The target was cytochrome c class I from Cyanobacteriota.

Target sequence: MISLKNLKKNLTAFLLILTLAFVEIATNSQIAIADTATNPATAAEVFTANCAGCHINGSNIIRRGKNLKQKALKKYGMDSIANISNLVTNGKGIMPAYKNRLSEQQIIDVSAYVLSQAETDWK

Starting nanobody, numbered sequentially along the chain like the target: EVQLVESGGGLVQAGGSLGLSCSASGLIISKYIMGWYRQAPGKQREFVARIFGGGTTNYADTVKGRFTISRDNAKNTVYLQMNSLKPEDTAVYYCSSLGARLEYYWGQGTLVTVSS

In silico complex, binder last:
Amino acid sequence: MISLKNLKKNLTAFLLILTLAFVEIATNSQIAIADTATNPATAAEVFTANCAGCHINGSNIIRRGKNLKQKALKKYGMDSIANISNLVTNGKGIMPAYKNRLSEQQIIDVSAYVLSQAETDWK
Amino acid sequence: EVQLVESGGGLVQAGGSLGLSCSASGLIISKYIMGWYRQAPGKQREFVARIFGGGTTNYADTVKGRFTISRDNAKNTVYLQMNSLKPEDTAVYYCSSLGARLEYYWGQGTLVTVSS
Repeated sequence: MISLKNLKKNLTAFLLILTLAFVEIATNSQIAIADTATNPATAAEVFTANCAGCHINGSNIIRRGKNLKQKALKKYGMDSIANISNLVTNGKGIMPAYKNRLSEQQIIDVSAYVLSQAETDWK
Repeated sequence: EVQLVESGGGLVQAGGSLGLSCSASGLIISKYIMGWYRQAPGKQREFVARIFGGGTTNYADTVKGRFTISRDNAKNTVYLQMNSLKPEDTAVYYCSSLGARLEYYWGQGTLVTVSS
């Protein structure tokens, strides 16, 4: 006799699983919504919109030797995420500061993008 | 092998001050975005402070004006000075490094307990 006790046991276990899944979905959705509620542009899109006017394909149309190629980055101490992110944040000379135009995460992400592109010579 | 080792945690009265240190080995801190995060029991790890190359800093709103991140590149060490401590600052504090591939390294953490 598969008893009412077994059915009640399975129903309570099923309800507990549903409540746990709902809590996980709600907390995960809330965390995911908070983490993705902004529409962060991809690093490539940020670069295109903000940087490519002067730095297309890793160049520098103003200071040609201070380009974004691997050699120049190493020569000028810009082959680090700390230094590129600081430069993008604060600007230098005619390069504008982005601390009020891009989120801190966008600045970090576009800085990593530059380093990644330099490794492949912007191909 | 990268290692980040935090020290300076302990028990402190509300309104007090505490200084944390993070000694790094296996990386040169001036090439990384160095930072502090904290995790209170039952909560997610949260951002506290970070320092970029050239010394630019950023803080969570909850700690602005009370906490100061700094570094000594010669000692390969990052610091967090915490002033005007509140019971809500009770957490395990983690030193972090963020590299060019957006990779994080973490220390083992140091416990800060702020008693009322």

All structures here were computed models of binder and target together, and all binding outcomes were predictions from them, not measurements.

## Variant 1: I33R, G54L, L102V

The starting nanobody was the first template, a role that passed only to variants that improved on it. Its I33 (CDR1) rested against target I81, A82 and I108, G54 (CDR2) grazed target N83 and N86, and L102 (CDR3) lay against target A112. With I33R, G54L and L102V together, the binder was predicted to bind far more loosely than the template.

The model could not place it reliably. Forcing a charged arginine into a hydrophobic patch was a plausible cause, though the other substitutions may have contributed.

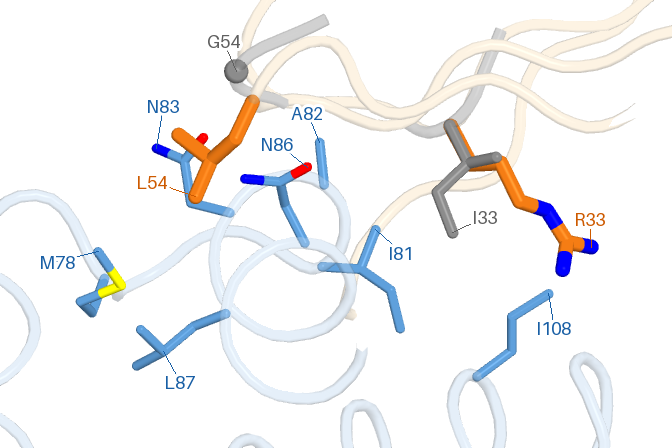
I33R and G54L laid onto the template's pose near target I81, A82, N83, N86 and I108, with old side chains gray, new ones orange and target residues blue. These views use one predicted model apiece and draw its polar contacts as dashes; a bond that most other predictions lack is treated as absent in the text.

## Variant 2: R50Y, T56S, G99Y

In CDR2, R50 formed a salt bridge with target E104 and leaned on I108, while T56 hydrogen-bonded to target N86 and N90. G99 in CDR3 only brushed target I81. Introducing R50Y, T56S and G99Y was a large setback for predicted binding.

No dependable complex emerged. Tyrosine could not replace arginine's charge, and a ring at position 99 may have crowded the interface, but the effects were inseparable.

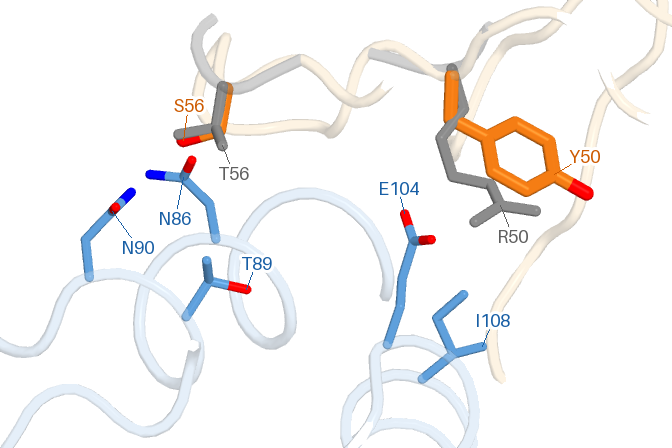
R50Y and T56S overlaid on the template's pose beside target N86, N90, E104 and I108.

## Variant 3: G53Y

The backbone of G53 in CDR2 hydrogen-bonded to target N86 and to the backbone of A82. With G53Y in place, the modelled binder engaged the target far worse than the template did.

Its position became uncertain. Glycine lets a loop approach a helix closely, and a bulky side chain probably prevented that approach.

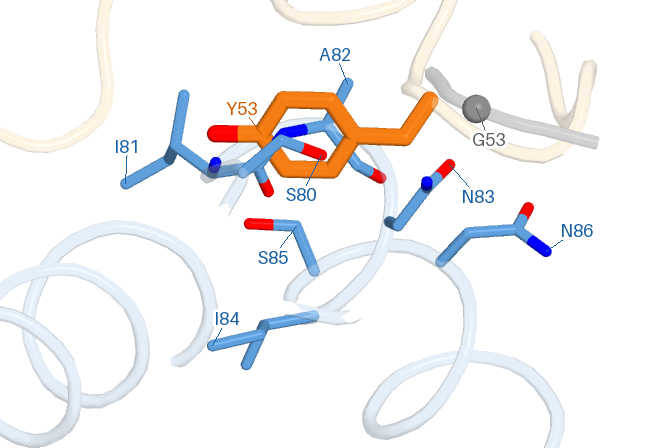
G53Y superimposed on the template's pose, with target S80 through N86.

## Variant 4: I28T

I28 in CDR1 had no consistent contact with the target. After I28T, predicted binding held about steady, and the template was kept.

Threonine made no lasting contact either, which suggested that this position lay outside the interface.

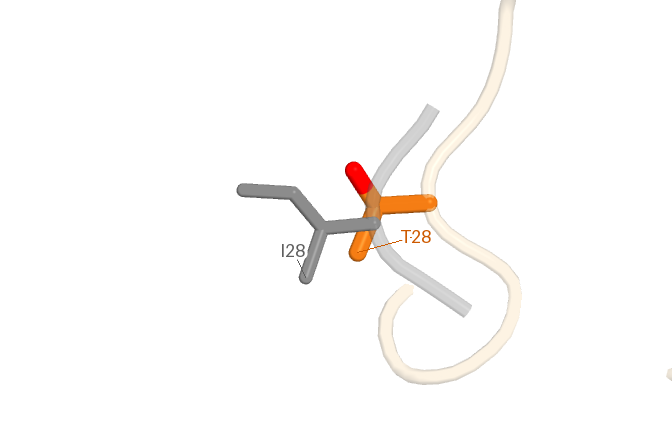
I28T, with no target residue near enough to be drawn.

## Variant 5: Y32L, G54E

Y32 in CDR1 lightly touched target I81 and A82, as G54 did target N83 and N86. Against the template, Y32L with G54E lost heavily on predicted binding.

The model found no convincing arrangement. Losing the ring may have unsettled CDR1, or the CDR2 turn may have needed glycine's flexibility.

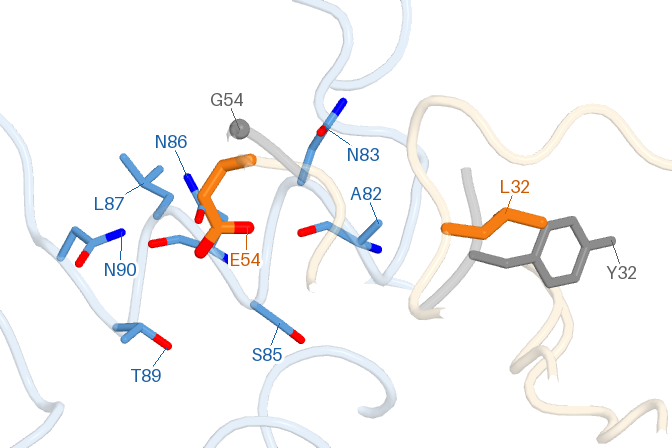
G54E and Y32L on the template's pose, near target A82, N83 and N86.

## Variant 6: G53L, L98F

G53 held the CDR2 backbone against target A82 and N86, and L98 in CDR3 sat against target I108. The variant carrying G53L and L98F was expected to be a much looser binder than the template.

It could not be docked with confidence. The result matched G53Y and again suggested little room at position 53, leaving the effect of L98F unknown.

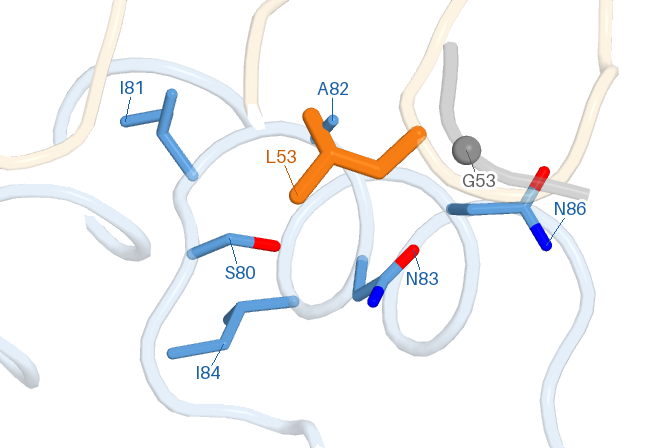
G53L laid onto the template's pose beside target A82, N83 and N86.

## Variant 7: Y32T

Y32, with its marginal contacts to target I81 and A82, was now changed alone. Y32T was a severe setback for computed binding.

No reliable pose remained, a loss those faint contacts did not explain. The ring may have supported the binder's own loops, a role that leucine in variant 5 might also have failed to fill.

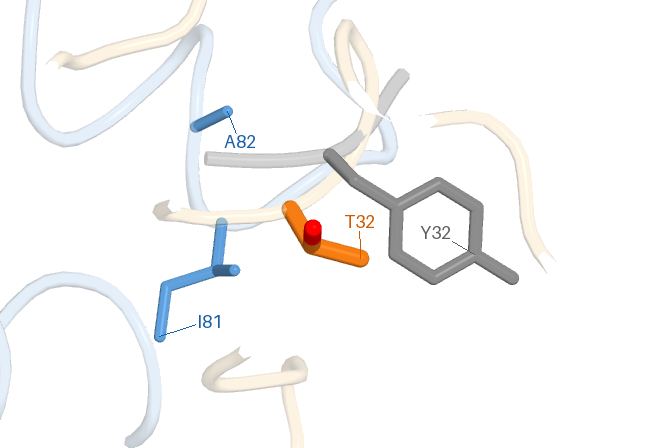
Y32T near target I81 and A82.

## Variant 8: I28D, F52Y

I28 lay clear of the target, whereas F52 in CDR2 pressed against target S85, N86 and E104. With I28D and F52Y in place, the target was predicted to be engaged better, and this variant became the template.

The pose shifted. Y52 kept the contacts with S85 and E104, lost the one with N86, and gained a hydrogen bond to E104, while D28 stayed out of contact. A hydroxyl suits a neighboring carboxylate, making tyrosine the likelier contributor, although neither substitution was tested alone.

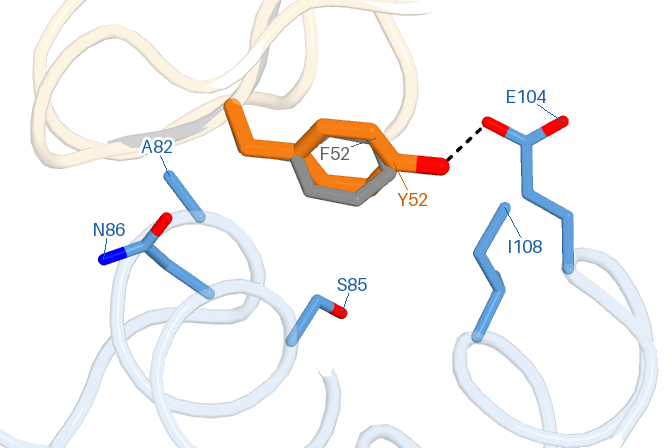
F52Y with the old binder laid onto the new pose, among target S85, N86, E104 and I108.

## Variant 9: T56Q

T56 made hydrogen bonds to target N86 and N90. With T56Q, predicted binding deteriorated sharply from the template's.

The binder had no well-defined placement. Glutamine can also form hydrogen bonds, but it was probably too long and flexible for a site fitted by threonine's short, branched side chain.

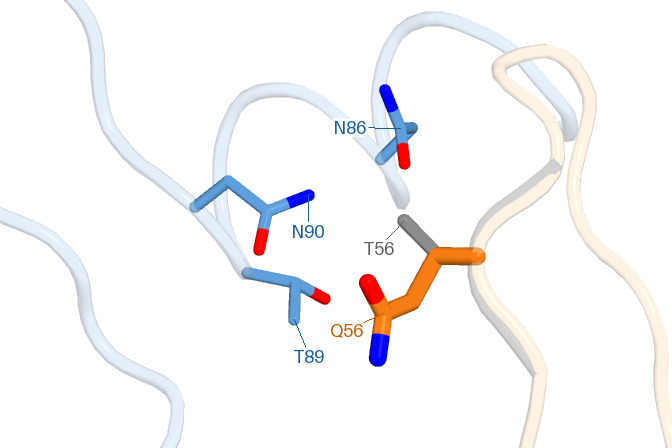
T56Q overlaid on the template's pose beside target N86, T89 and N90.

## Variant 10: Y52F, A100V, Y105M

Y52 touched target S85 and hydrogen-bonded to E104. In CDR3, A100 lay against target L115, and Y105 had no stable target contact. Y52F, A100V and Y105M together lost to the template by a wide margin in the prediction.

The modelled complex was unreliable. Y52F removed the hydroxyl, but phenylalanine had been tolerated in the starting design, so the CDR3 substitutions probably shared the responsibility.

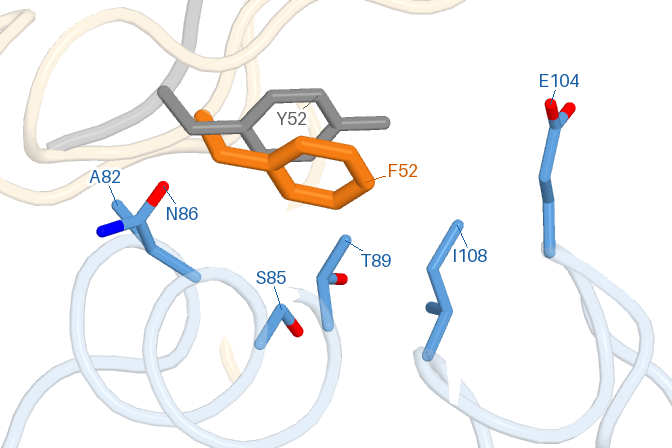
Y52F beside target S85, N86, E104 and I108.

## Variant 11: I33V, L98F, Y105I

Binder I33 contacted target I81 and I108, L98 also met I108, and Y105 stood apart from the target. Combining I33V, L98F and Y105I gave a far looser predicted binder than the template.

No trustworthy pose was found. Shrinking one side chain and enlarging another may have spoiled the fit around target I108, though no single substitution could be blamed.

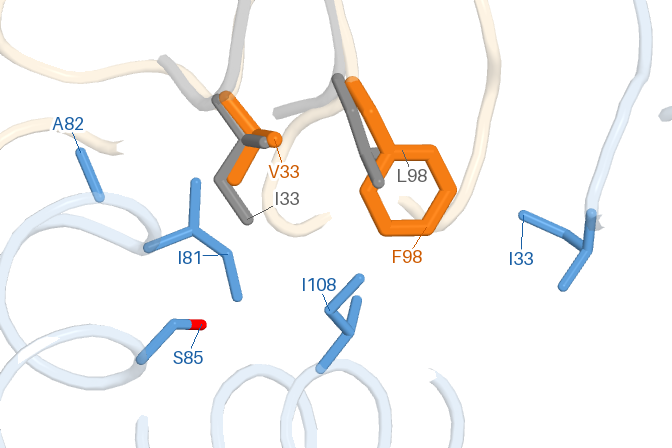
I33V and L98F superimposed on the template's pose near target I81, A82 and I108.

## Variant 12: I29V, Y104D

I29 in CDR1 made no persistent target contact, while binder Y104 in CDR3 rested on the target's own I33. Introduced together, I29V and Y104D were a major setback for modelled binding.

The binder's location became doubtful. Aspartate is a poor partner for a hydrophobic side chain, but I29V might also have disturbed the interior of CDR1.

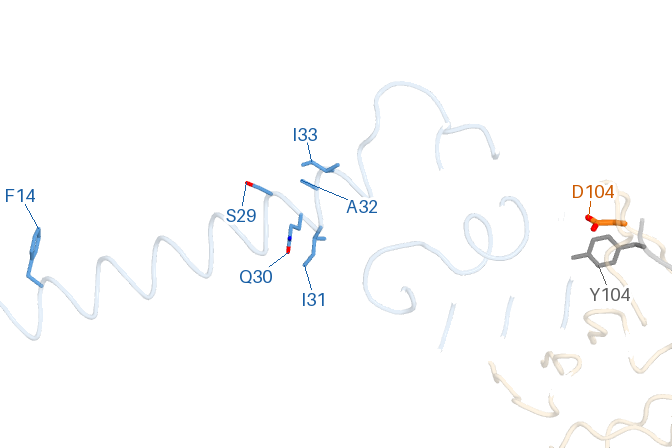
Y104D near target F14 and S29 through I33.

## Variant 13: Y104H

Binder Y104, still lying against target I33, was next replaced alone. With Y104H, the target was predicted to be engaged about as well as before, and the template stayed.

Histidine made no regular target contact, so the tyrosine's packing appeared dispensable. Elsewhere, R50 and Y52 stopped packing against target E104, and Y52 lost its hydrogen bond. That this cost so little cautioned against crediting that bond alone for variant 8.

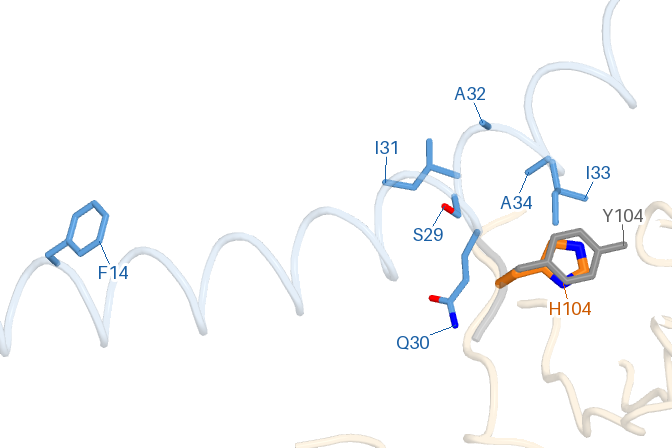
Y104H near target F14 and S29 through A34.

## Variant 14: R50H, L98G, R101G

R50 paired with target E104 and, like L98, contacted target I108. R101 in CDR3 formed a salt bridge with target E119. Under R50H, L98G and R101G, computed binding fell far below the template's.

The model could not settle on a complex. Removing both arginines and a hydrophobic side chain probably stripped away too much support, although their separate shares were unknown.

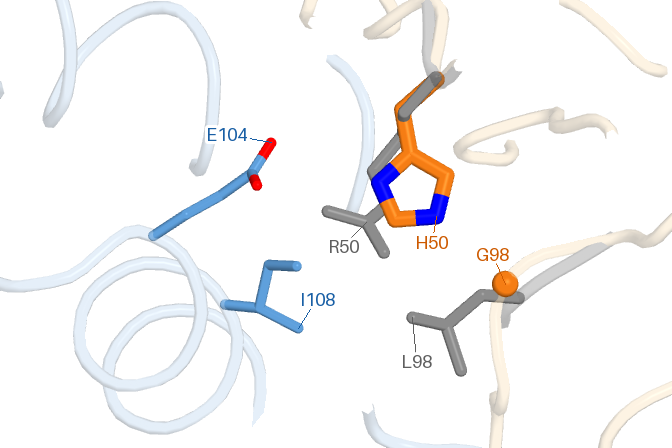
R50H and L98G on the template's pose beside target E104 and I108.

## Variant 15: N58S

N58 in CDR2 both hydrogen-bonded to target E104 and pressed against it. Against the template, N58S won on predicted binding, and it was carried forward.

Serine kept the hydrogen bond without the packing. Its smaller side chain may have eased crowding around a glutamate that also accommodated R50 and Y52.

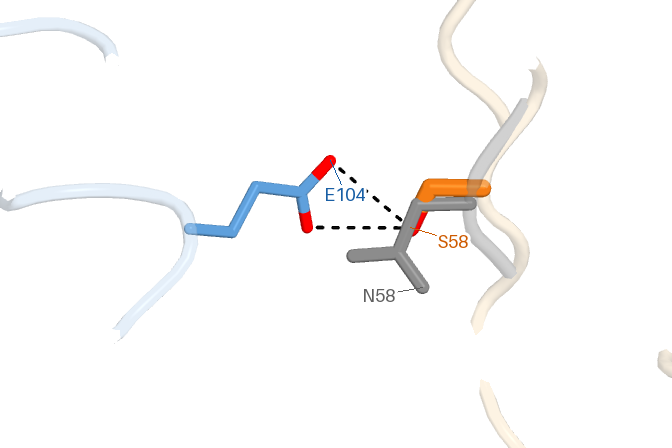
N58S beside target E104.

## Variant 16: G53L, Y104R

G53 still made backbone hydrogen bonds to target A82 and N86, while binder Y104 now only skimmed target A34 and T36. The variant with G53L and Y104R was predicted to bind much more loosely than the template.

Its orientation was unresolved. Given the earlier results at position 53, leucine was the stronger suspect, though arginine was never tested alone.

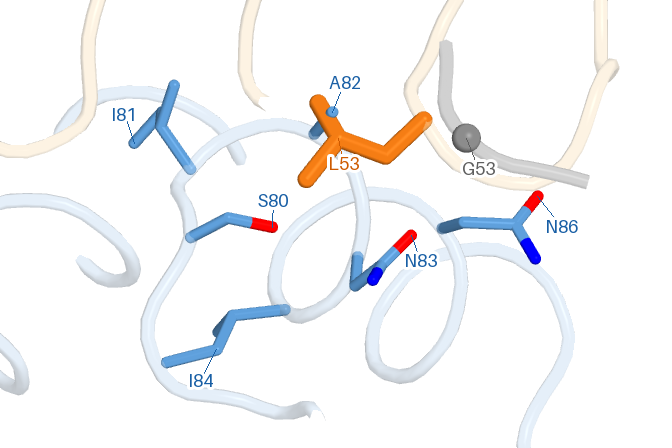
G53L laid onto the template's pose near target I81, A82 and N86.

## Variant 17: I29F, G55T, Y105N

I29 in CDR1, G55 in CDR2 and Y105 in CDR3 all lacked sustained target contacts. Together, I29F, G55T and Y105N improved predicted binding, and this variant became the template.

None of the new residues contacted the target consistently. Instead, binder K31 gained a salt bridge with target D79 and backbone hydrogen bonds to S80 and I81. The effect was probably indirect, perhaps through F29 reshaping CDR1, but no substitution was isolated.

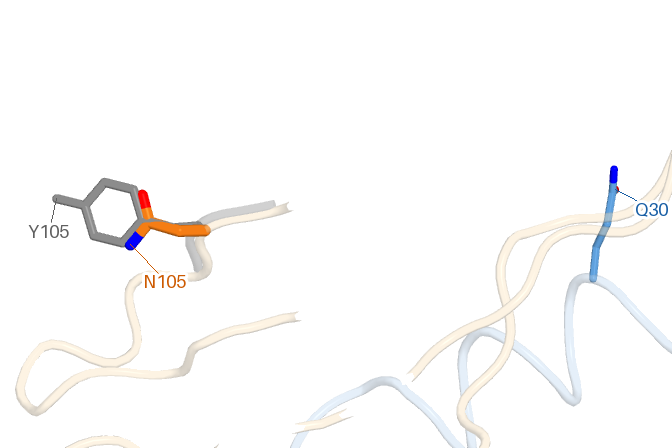
Y105N near target Q30.

## Variant 18: G53V, T56V, S58L

In CDR2, G53 bonded to the backbone of target A82, T56 to target N86 and N90, and S58 to target E104. With G53V, T56V and S58L in place, the modelled binder engaged the target far worse than the template did.

No credible pose survived. The substitutions removed the hydroxyls at 56 and 58 and added bulk at 53, any of which could have hurt.

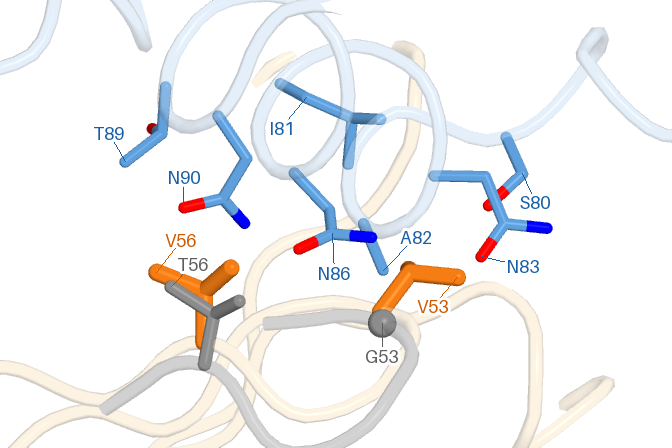
T56V and G53V overlaid on the template's pose near target A82, N86 and N90.

## What the predictions favored

The best design was variant 17, carrying I28D, I29F, F52Y, G55T, N58S and Y105N. It was predicted to bind far better than the starting nanobody, with a confidently modelled interface.

Final sequence: EVQLVESGGGLVQAGGSLGLSCSASGLDFSKYIMGWYRQAPGKQREFVARIYGGTTTSYADTVKGRFTISRDNAKNTVYLQMNSLKPEDTAVYYCSSLGARLEYNWGQGTLVTVSS

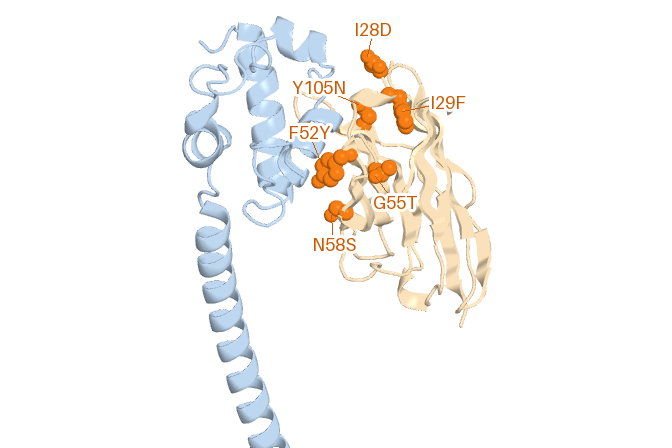
The final complex, with the target pale blue, the binder pale orange and side chains that differ from the start as orange spheres.

The predictions favored a binder that met a mostly helical surface with aliphatic side chains: I33 against target I81, A82 and I108, L98 against I108, A100 against L115, and L102 against A112. Positive charges answered the target's acids, with K31 at D79, R50 at E104 and R101 at E119. Most of these residues were changed only in combination or not at all, so their individual importance remained an inference.

Around target E104, the best model also placed a tyrosine at binder position 52 and a small hydrogen-bonding serine at 58. The clearest preferences, each backed by a single substitution, were serine over asparagine at 58, glycine at 53 beside target A82, short threonine at 56 facing target N86 and N90, and tyrosine at 32 despite its faint contact.

The predictions argued against bulk at 53, a longer side chain at 56 and loss of the ring at 32 and, less directly, against adding charge to the hydrophobic patch or removing the arginines. They left more freedom at peripheral positions 28, 29, 55, 104 and 105, where some substitutions were tolerated and one combination improved the modelled interface from a distance.